Mutating a nanobody against a plasmid maintenance system killer protein

A methionine at the very start of the target chain offers a flexible, hydrophobic side chain at a site otherwise built largely from helices. The target is the plasmid maintenance system killer protein from Actinomycetes, and the binder is a nanobody. All structures and binding outcomes here come from computation, not measurement.

Target sequence: MIQSFGARETEELFVRGYARRWHPQLCVAATRKLSILDAASSMQDLAAIQSLRLEKLAGKREGTWSIRVNKQWRIVFQWGIDGPEGVELSDYHA

Starting nanobody sequence: QVQLVESGGGLVQAEGSLRLSCLVSGDVDGLGTSGWYRQAPGKQREFVARITANGFTSYADSVRGRFTISKDNSKKTLYLQMGSLQPEDTAVYYCRLYYYGVYWGQGTQVTVSS

This is the structural model for those sequences.
């Protein structure tokens, strides 16, 4: 279960289902991926879903992971004791 | 400042139905992402059902097709309609809300007799 967010706009997206910063189609797609992340009990659950393209990020904070939303956008997070923490919708080039 | 209160639990015979309600009070203007979890004696709390702010639903495999989650944002109420109940569904049922933080209700007992 998601425990915290790394950005206020991502938190609003999860709480409200939309955020004015992002196009409605991205909000829908990202909300679906956030729901999958929230449902995960372990990293193995995420790894089993190949379409998420779970990967460990290089050169950033140690222990940061990502799952794919589309060709431009990903959700980054850390896996804490009780689940995903610091969850953020991020551009691949950010 | 946010409180969740479950109701609608009780004793029911196998194959019966129950409807749980979770009333959310406090400084909220919607239900955010919310769901139901359950804990049977001697077991860990497990996921049952979730509904997102956009209305997308997901269910644990053990309840899919028998349980339906819904919400009424104007009443600040989350629902779980439970059908075809079996003794294995016996547990304390908790509602959970993510609304700028994690909130849990106190739980309501559901007991399914054979």
């Amino acid at each position: 279960m998601i425990q915290s967010f790394g950005a206020r706009e991502t938190e609003e997206l999860f709480v409200r289902g939309y955020a004015r910063r992002w196009h409605p189609q991205l909000c829908v797609a990202a909300t679906r991926k956030l729901s999958i992340l929230d449902a995960a009990s372990s990293m193995q659950d995420l790894a089993a879903i190949q379409s998420l393209r779970l990967e460990k990020l290089a050169g950033k904070r140690e222990g940061t992971w990502s799952i794919r939303v589309n060709k431009q956008w990903r959700i980054v997070f850390q896996w804490g004791i009780d689940g995903p923490e610091g969850v953020e919708l991020s551009d691949y080039h950010a | 400042q946010v409180q969740l209160v479950e109701s609608g639990g009780g004793l029911v015979q196998a194959e019966g139905s129950l409807r749980l309600s979770c009333l959310v009070s406090g400084d909220v203007d919607g239900l955010g992402t919310s769901g139901w979890y359950r804990q049977a004696p001697g077991k860990q709390r497990e996921f049952v059902a979730r509904i997102t702010a956009n209305g997308f639903t997901s269910y644990a495999d053990s309840v899919r097709g028998r349980f339906t989650i819904s919400k009424d944002n104007s009443k600040k109420t989350l629902y779980l309609q439970m059908g075809s109940l079996q003794p294995e569904d016996t547990a304390v049922y908790y509602c959970r809300l993510y609304y700028y933080g994690v909130y849990w209700g106190q739980g309501t007992q559901v007991t399914v007799s054979s």

Numbering runs sequentially along each chain rather than following an antibody scheme. Initially, binder Y37, R96 and W104 surround target M1, while CDR3 tyrosines Y98, Y99 and Y100 lie against the helix carrying target E11, F14 and V15. CDR2 reaches the helix spanning target V28 to A39, and CDR1 contacts target F14 and R16. Each candidate is made from, and compared with, the baseline, meaning the best design so far.

The first candidate, R96K with Y98M in CDR3, is a far poorer predicted binder. In the baseline, R96 forms a salt bridge with target D38 and a hydrogen bond to the backbone of target I2. Y98 packs against target F5, E11, F14 and V15 and hydrogen-bonds to E11. Lysine keeps the charge but has fewer hydrogen-bond donors, and methionine lacks both ring and hydroxyl. No reliable pose emerges, and either change could be responsible.

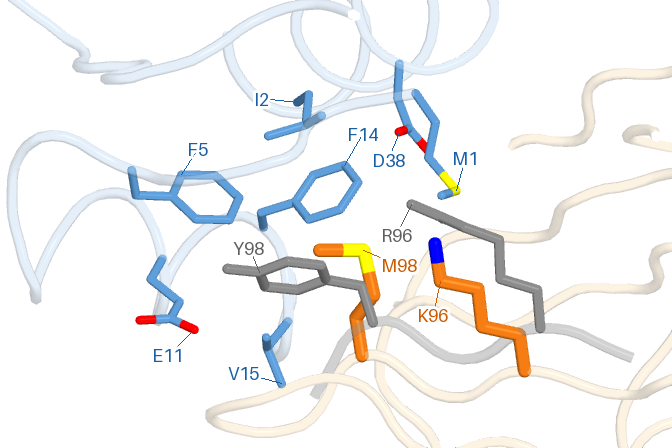
Y98M and R96K near target M1, F5, E11, F14 and D38, with old side chains gray, new ones orange and target residues blue. These views use one predicted model apiece and draw its polar contacts as dashes; only those that persist from model to model count as bonds in the text.

Combining R96K with Y98N and Y100N also gives a far poorer predicted binder, with no dependable placement. The original Y100 rests on target E11 and V15. Small, polar asparagines probably cover this partly hydrophobic helix face less well than two aromatic rings, although R96K may contribute.

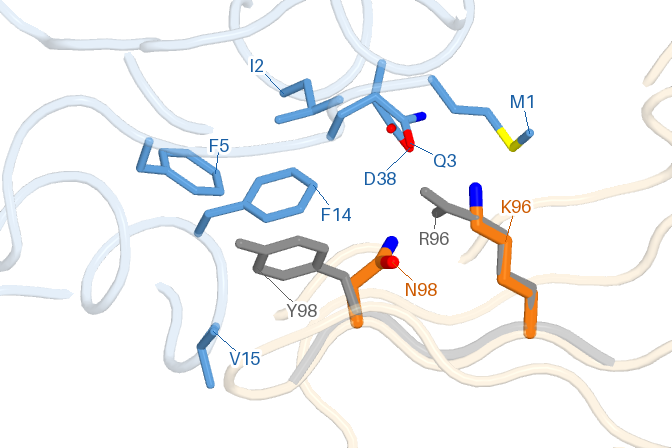
Y98N and R96K, laid onto the baseline pose, near target M1, F5, F14, V15 and D38.

D29I, in CDR1, is a poorer predicted binder. The aspartate forms a salt bridge with target R16, which isoleucine cannot do, and the pose becomes uncertain. Because the mutation stands alone, it suggests that this charge pair helps position the nanobody.

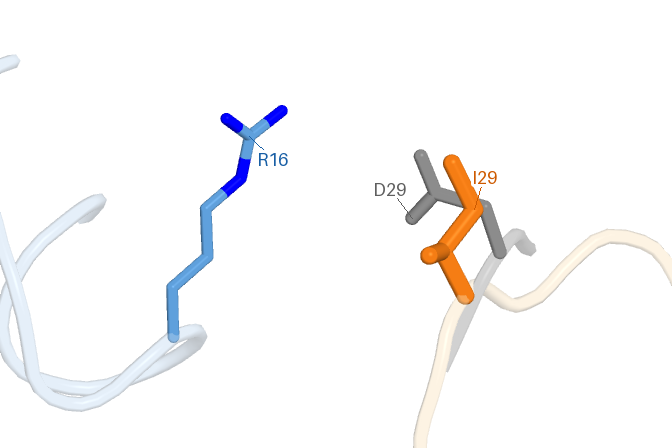
D29I beside target R16.

With N54R and Y98D, the candidate is a far poorer predicted binder and its pose is unresolved. N54, in CDR2, originally hydrogen-bonds to the backbone of target G17, an approach that may be too close for arginine. Aspartate at 98 removes the ring and would put negative charge near target E11. Their effects cannot be separated.

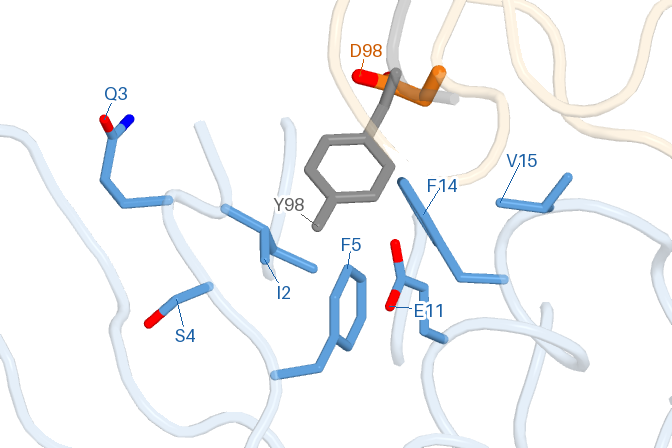
Y98D near target F5, E11, F14 and V15.

R96W is a better predicted binder and becomes the baseline. Tryptophan gives up the salt bridge to target D38 and the hydrogen bond to target I2 but still packs on target M1, which binder V102 now touches too. The broad indole ring plausibly makes a better hydrophobic surround for the methionine, outweighing the lost polar contacts.

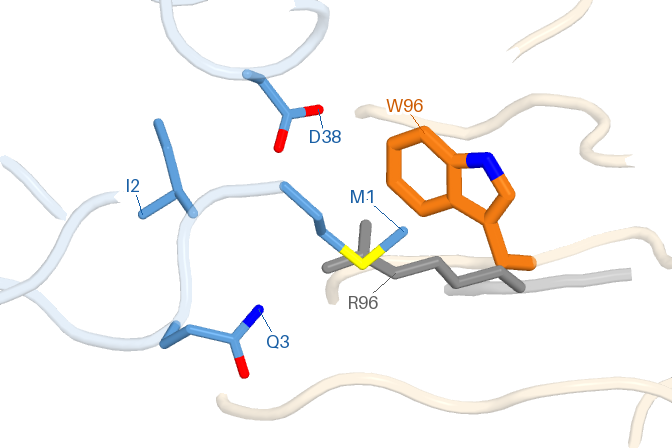
R96W near target M1, I2, Q3 and D38.

The CDR2 pair R50K and N54S yields a far poorer predicted binder. Baseline R50 lies across target S35, D38 and A39, engaging D38 through a salt bridge and a backbone hydrogen bond. Lysine retains the salt bridge and hydrogen-bonds to S35, but no longer packs on D38 or A39. Serine at 54 only grazes target G17 and T31, losing the backbone hydrogen bond to G17. Keeping the charge pair is evidently not enough to offset these changes.

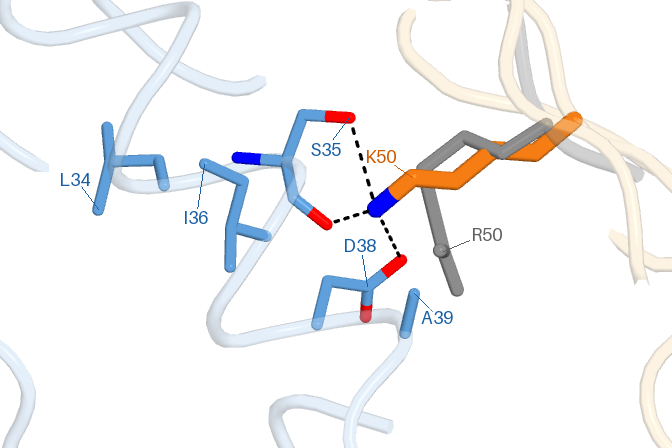
R50K near target S35, D38 and A39.

Y100F is about as good a predicted binder as the baseline, and is not kept. In the current baseline, Y100 packs on target E11, E12 and V15 and hydrogen-bonds to E12. Phenylalanine preserves the packing without that bond, implying that the hydroxyl adds little.

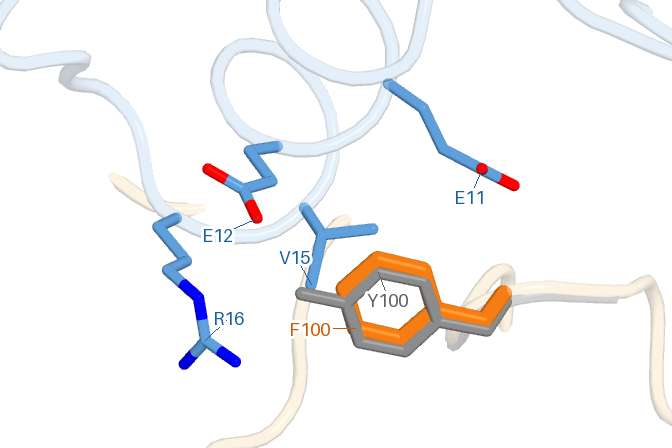
Y100F near target E11, E12, V15 and R16.

Pairing F56L with Y100L produces a far poorer predicted binder that cannot be placed reliably. F56, in CDR2, normally lies against target V28 and R32, and Y100 against the helix carrying target V15. Leucine is hydrophobic but smaller and not flat, so ring shape may matter at one or both positions.

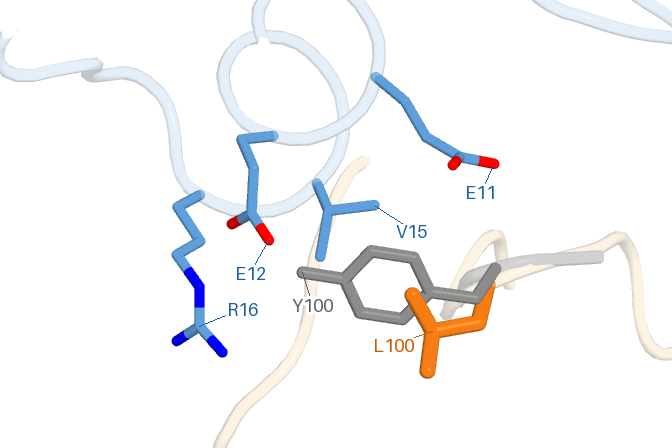
Y100L, laid onto the baseline pose, near target E11, E12, V15 and R16.

The candidate carrying G32R, R50P and Y100Q is a far poorer predicted binder, again without a trustworthy pose. G32, in CDR1, only brushes target V15, and arginine adds considerable bulk there. Proline removes the reach of R50 toward target D38 and may distort the backbone, while glutamine removes the ring at 100. Any of these could account for the result.

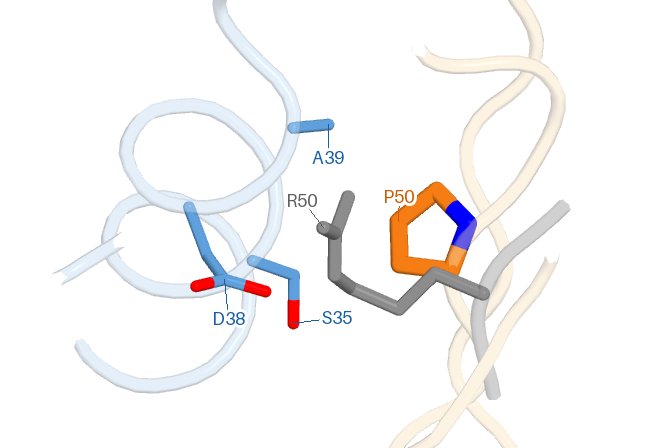
R50P near target S35, D38 and A39.

Together, R50Y, Y99N and V102I make a poorer predicted binder. Tyrosine at 50 packs on target S35 and A39 and hydrogen-bonds to the backbone of S35 and I36, but loses D38. Asparagine at 99 scarcely reaches target V15, which Y99 covered, while I102 keeps the contact with target M1. Elsewhere, binder D29 gains packing on target V15 and R16, and binder F56 leaves target V28. The losses appear to outweigh the gains.

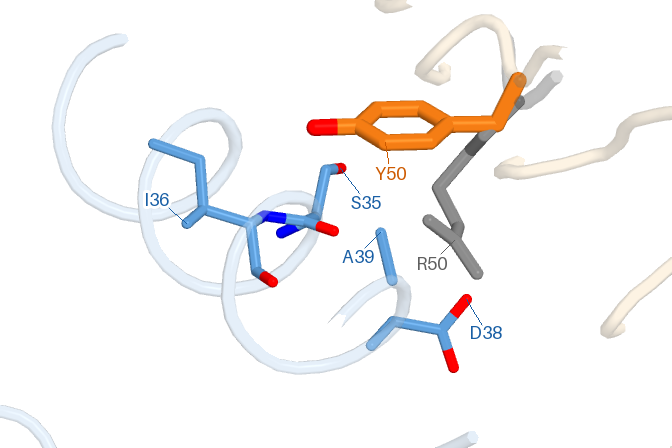
R50Y near target S35, I36, D38 and A39.

On its own, F56K is a far poorer predicted binder. Where phenylalanine packed on target V28 and R32, lysine makes only a glancing contact with R32, and binder R50 stops packing on target S35. Losing the ring and bringing a positive charge toward an arginine probably both count against it.

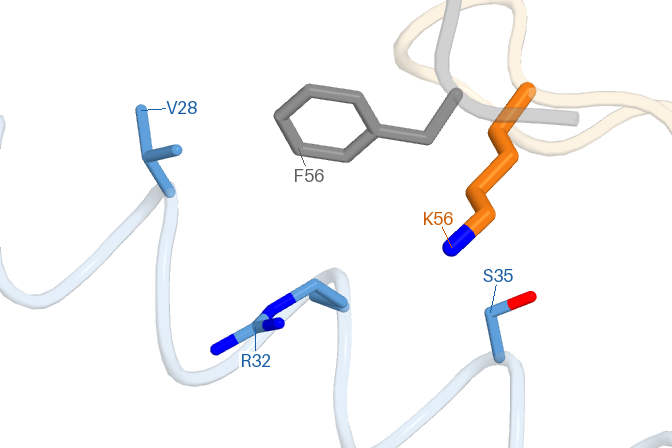
F56K near target V28, R32 and S35.

G30S, Y100F and V102L give a better predicted binder, and all three enter the baseline. Serine at 30, in CDR1, lightly touches target R16, where glycine had no steady contact. F100 drops the hydrogen bond to target E12 but extends its packing to R16, and L102 replaces valine against target M1. Since Y100F alone changed little, the gain probably involves the other mutations or their combination. A longer hydrophobic side chain beside M1 is one plausible source.

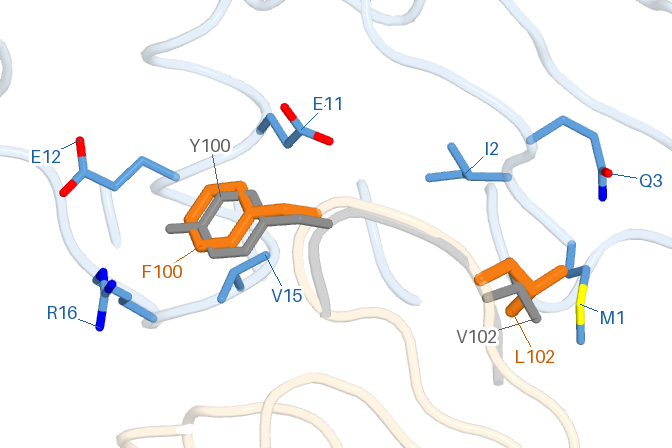
Y100F and V102L near target M1, E11, E12, V15 and R16.

Adding S30R and R50I results in a better predicted binder, which becomes the baseline. Isoleucine gives up the salt bridge and backbone hydrogen bond to target D38 and packs on S35 and D38 instead. Binder T52 now meets target T31 and binder W96 reaches D38, while F100 leaves target R16. The compact side chain may let this face sit closer to the helix. R30 places a positive charge near R16, so its contacts offer no explanation for the gain, and neither mutation is tested alone.

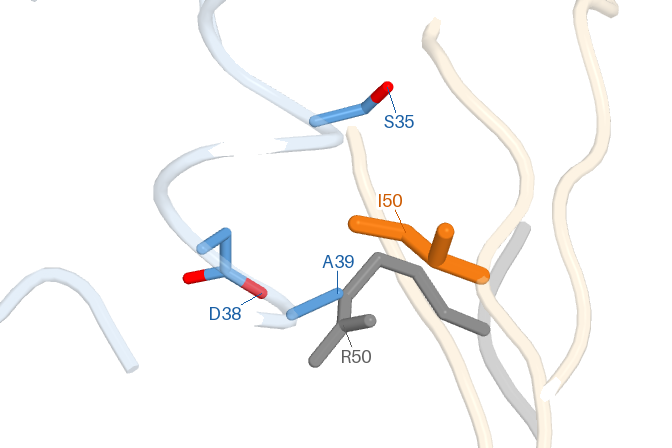
R50I near target S35, D38 and A39.

G32F, A53T and Y99V together form a far poorer predicted binder with no well-defined pose. In the baseline, G32 and Y99 sit by target V15, and A53, in CDR2, packs on target R16. Larger residues at 32 and 53 may crowd this region, while valine offers less surface than tyrosine.

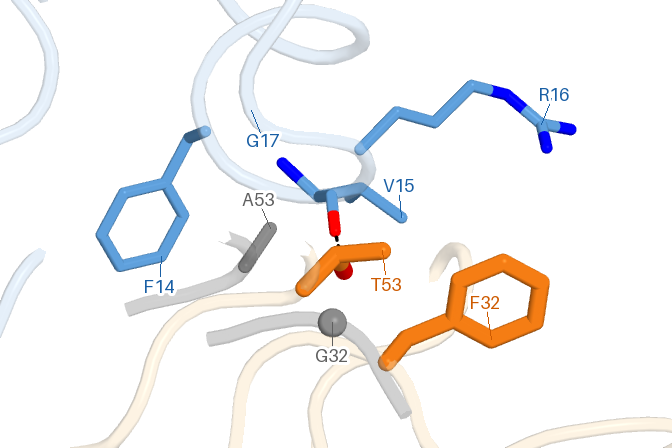
A53T and G32F near target F14, V15, R16 and G17.

The combination of N54I and Y98E is a far poorer predicted binder, and its placement is uncertain. Isoleucine introduces a branched side chain where N54 rests on target G17. Glutamate removes the ring lying against target F5, F14 and V15, and may be repelled by target E11.

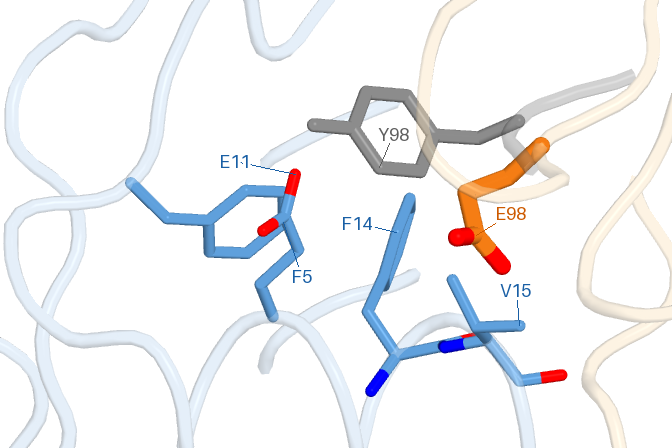
Y98E, laid onto the baseline pose, near target F5, E11, F14 and V15.

G32I with F56Q is a far poorer predicted binder. Yet isoleucine packs on target V15, which glycine hardly touched, and binder T33 gains a backbone hydrogen bond to V15. Glutamine keeps the contact F56 had with target R32 and hydrogen-bonds to the backbone of target V28. These contacts do not explain the decline, though the loss of the ring or of glycine's flexibility might.

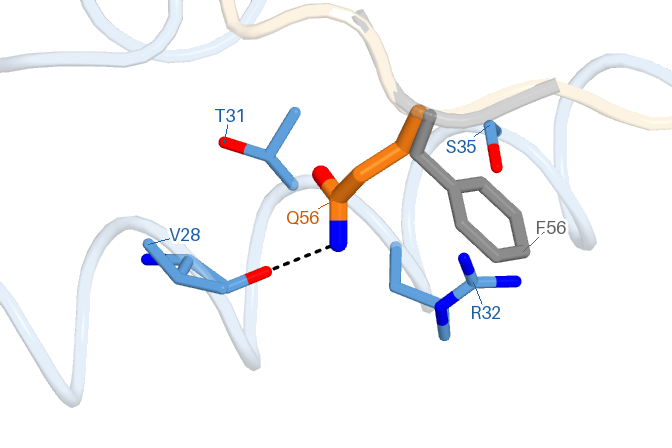
F56Q near target V28, T31, R32 and S35.

The best design overall is the baseline reached with S30R and R50I. Relative to the start it carries G30R, R50I, R96W, Y100F and V102L, and it is a far better predicted binder with a confidently modelled interface.

Final nanobody sequence: QVQLVESGGGLVQAEGSLRLSCLVSGDVDRLGTSGWYRQAPGKQREFVAIITANGFTSYADSVRGRFTISKDNSKKTLYLQMGSLQPEDTAVYYCWLYYFGLYWGQGTQVTVSS

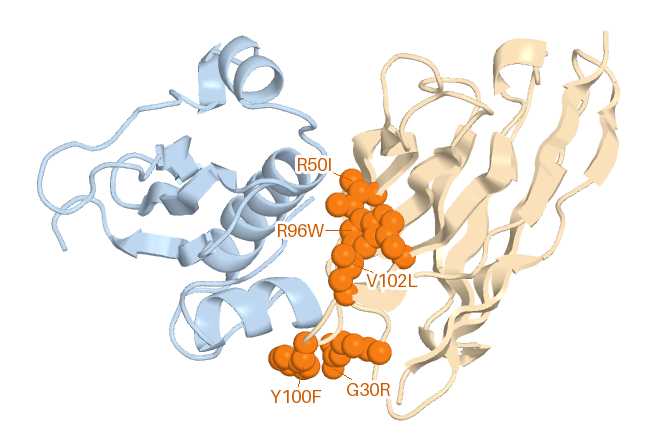
The final complex, with the target pale blue, the binder pale orange and side chains that differ from the start as orange spheres.

The predictions favor a hydrophobic enclosure for target M1, made by binder Y37, W96, L102 and W104, with tryptophan at 96 the best-supported gain. They also favor aromatic residues at binder positions 98 to 100 against the helix carrying target E11, F14 and V15. The hydroxyl at 100 is dispensable. Every candidate lacking Y98 is a far poorer predicted binder, although each has other mutations. Single mutations support an acidic residue at binder 29 opposite target R16, and phenylalanine at binder 56 against target R32. Target D38 does not appear to need a positive partner, since the best design meets it with I50 and W96.

The predictions disfavor replacing the interface rings with charged, polar or smaller aliphatic side chains, notably lysine at 56. With less certainty, because these changes occur only in combinations, they argue against enlarging binder G32 or A53, or replacing binder N54 beside target G17.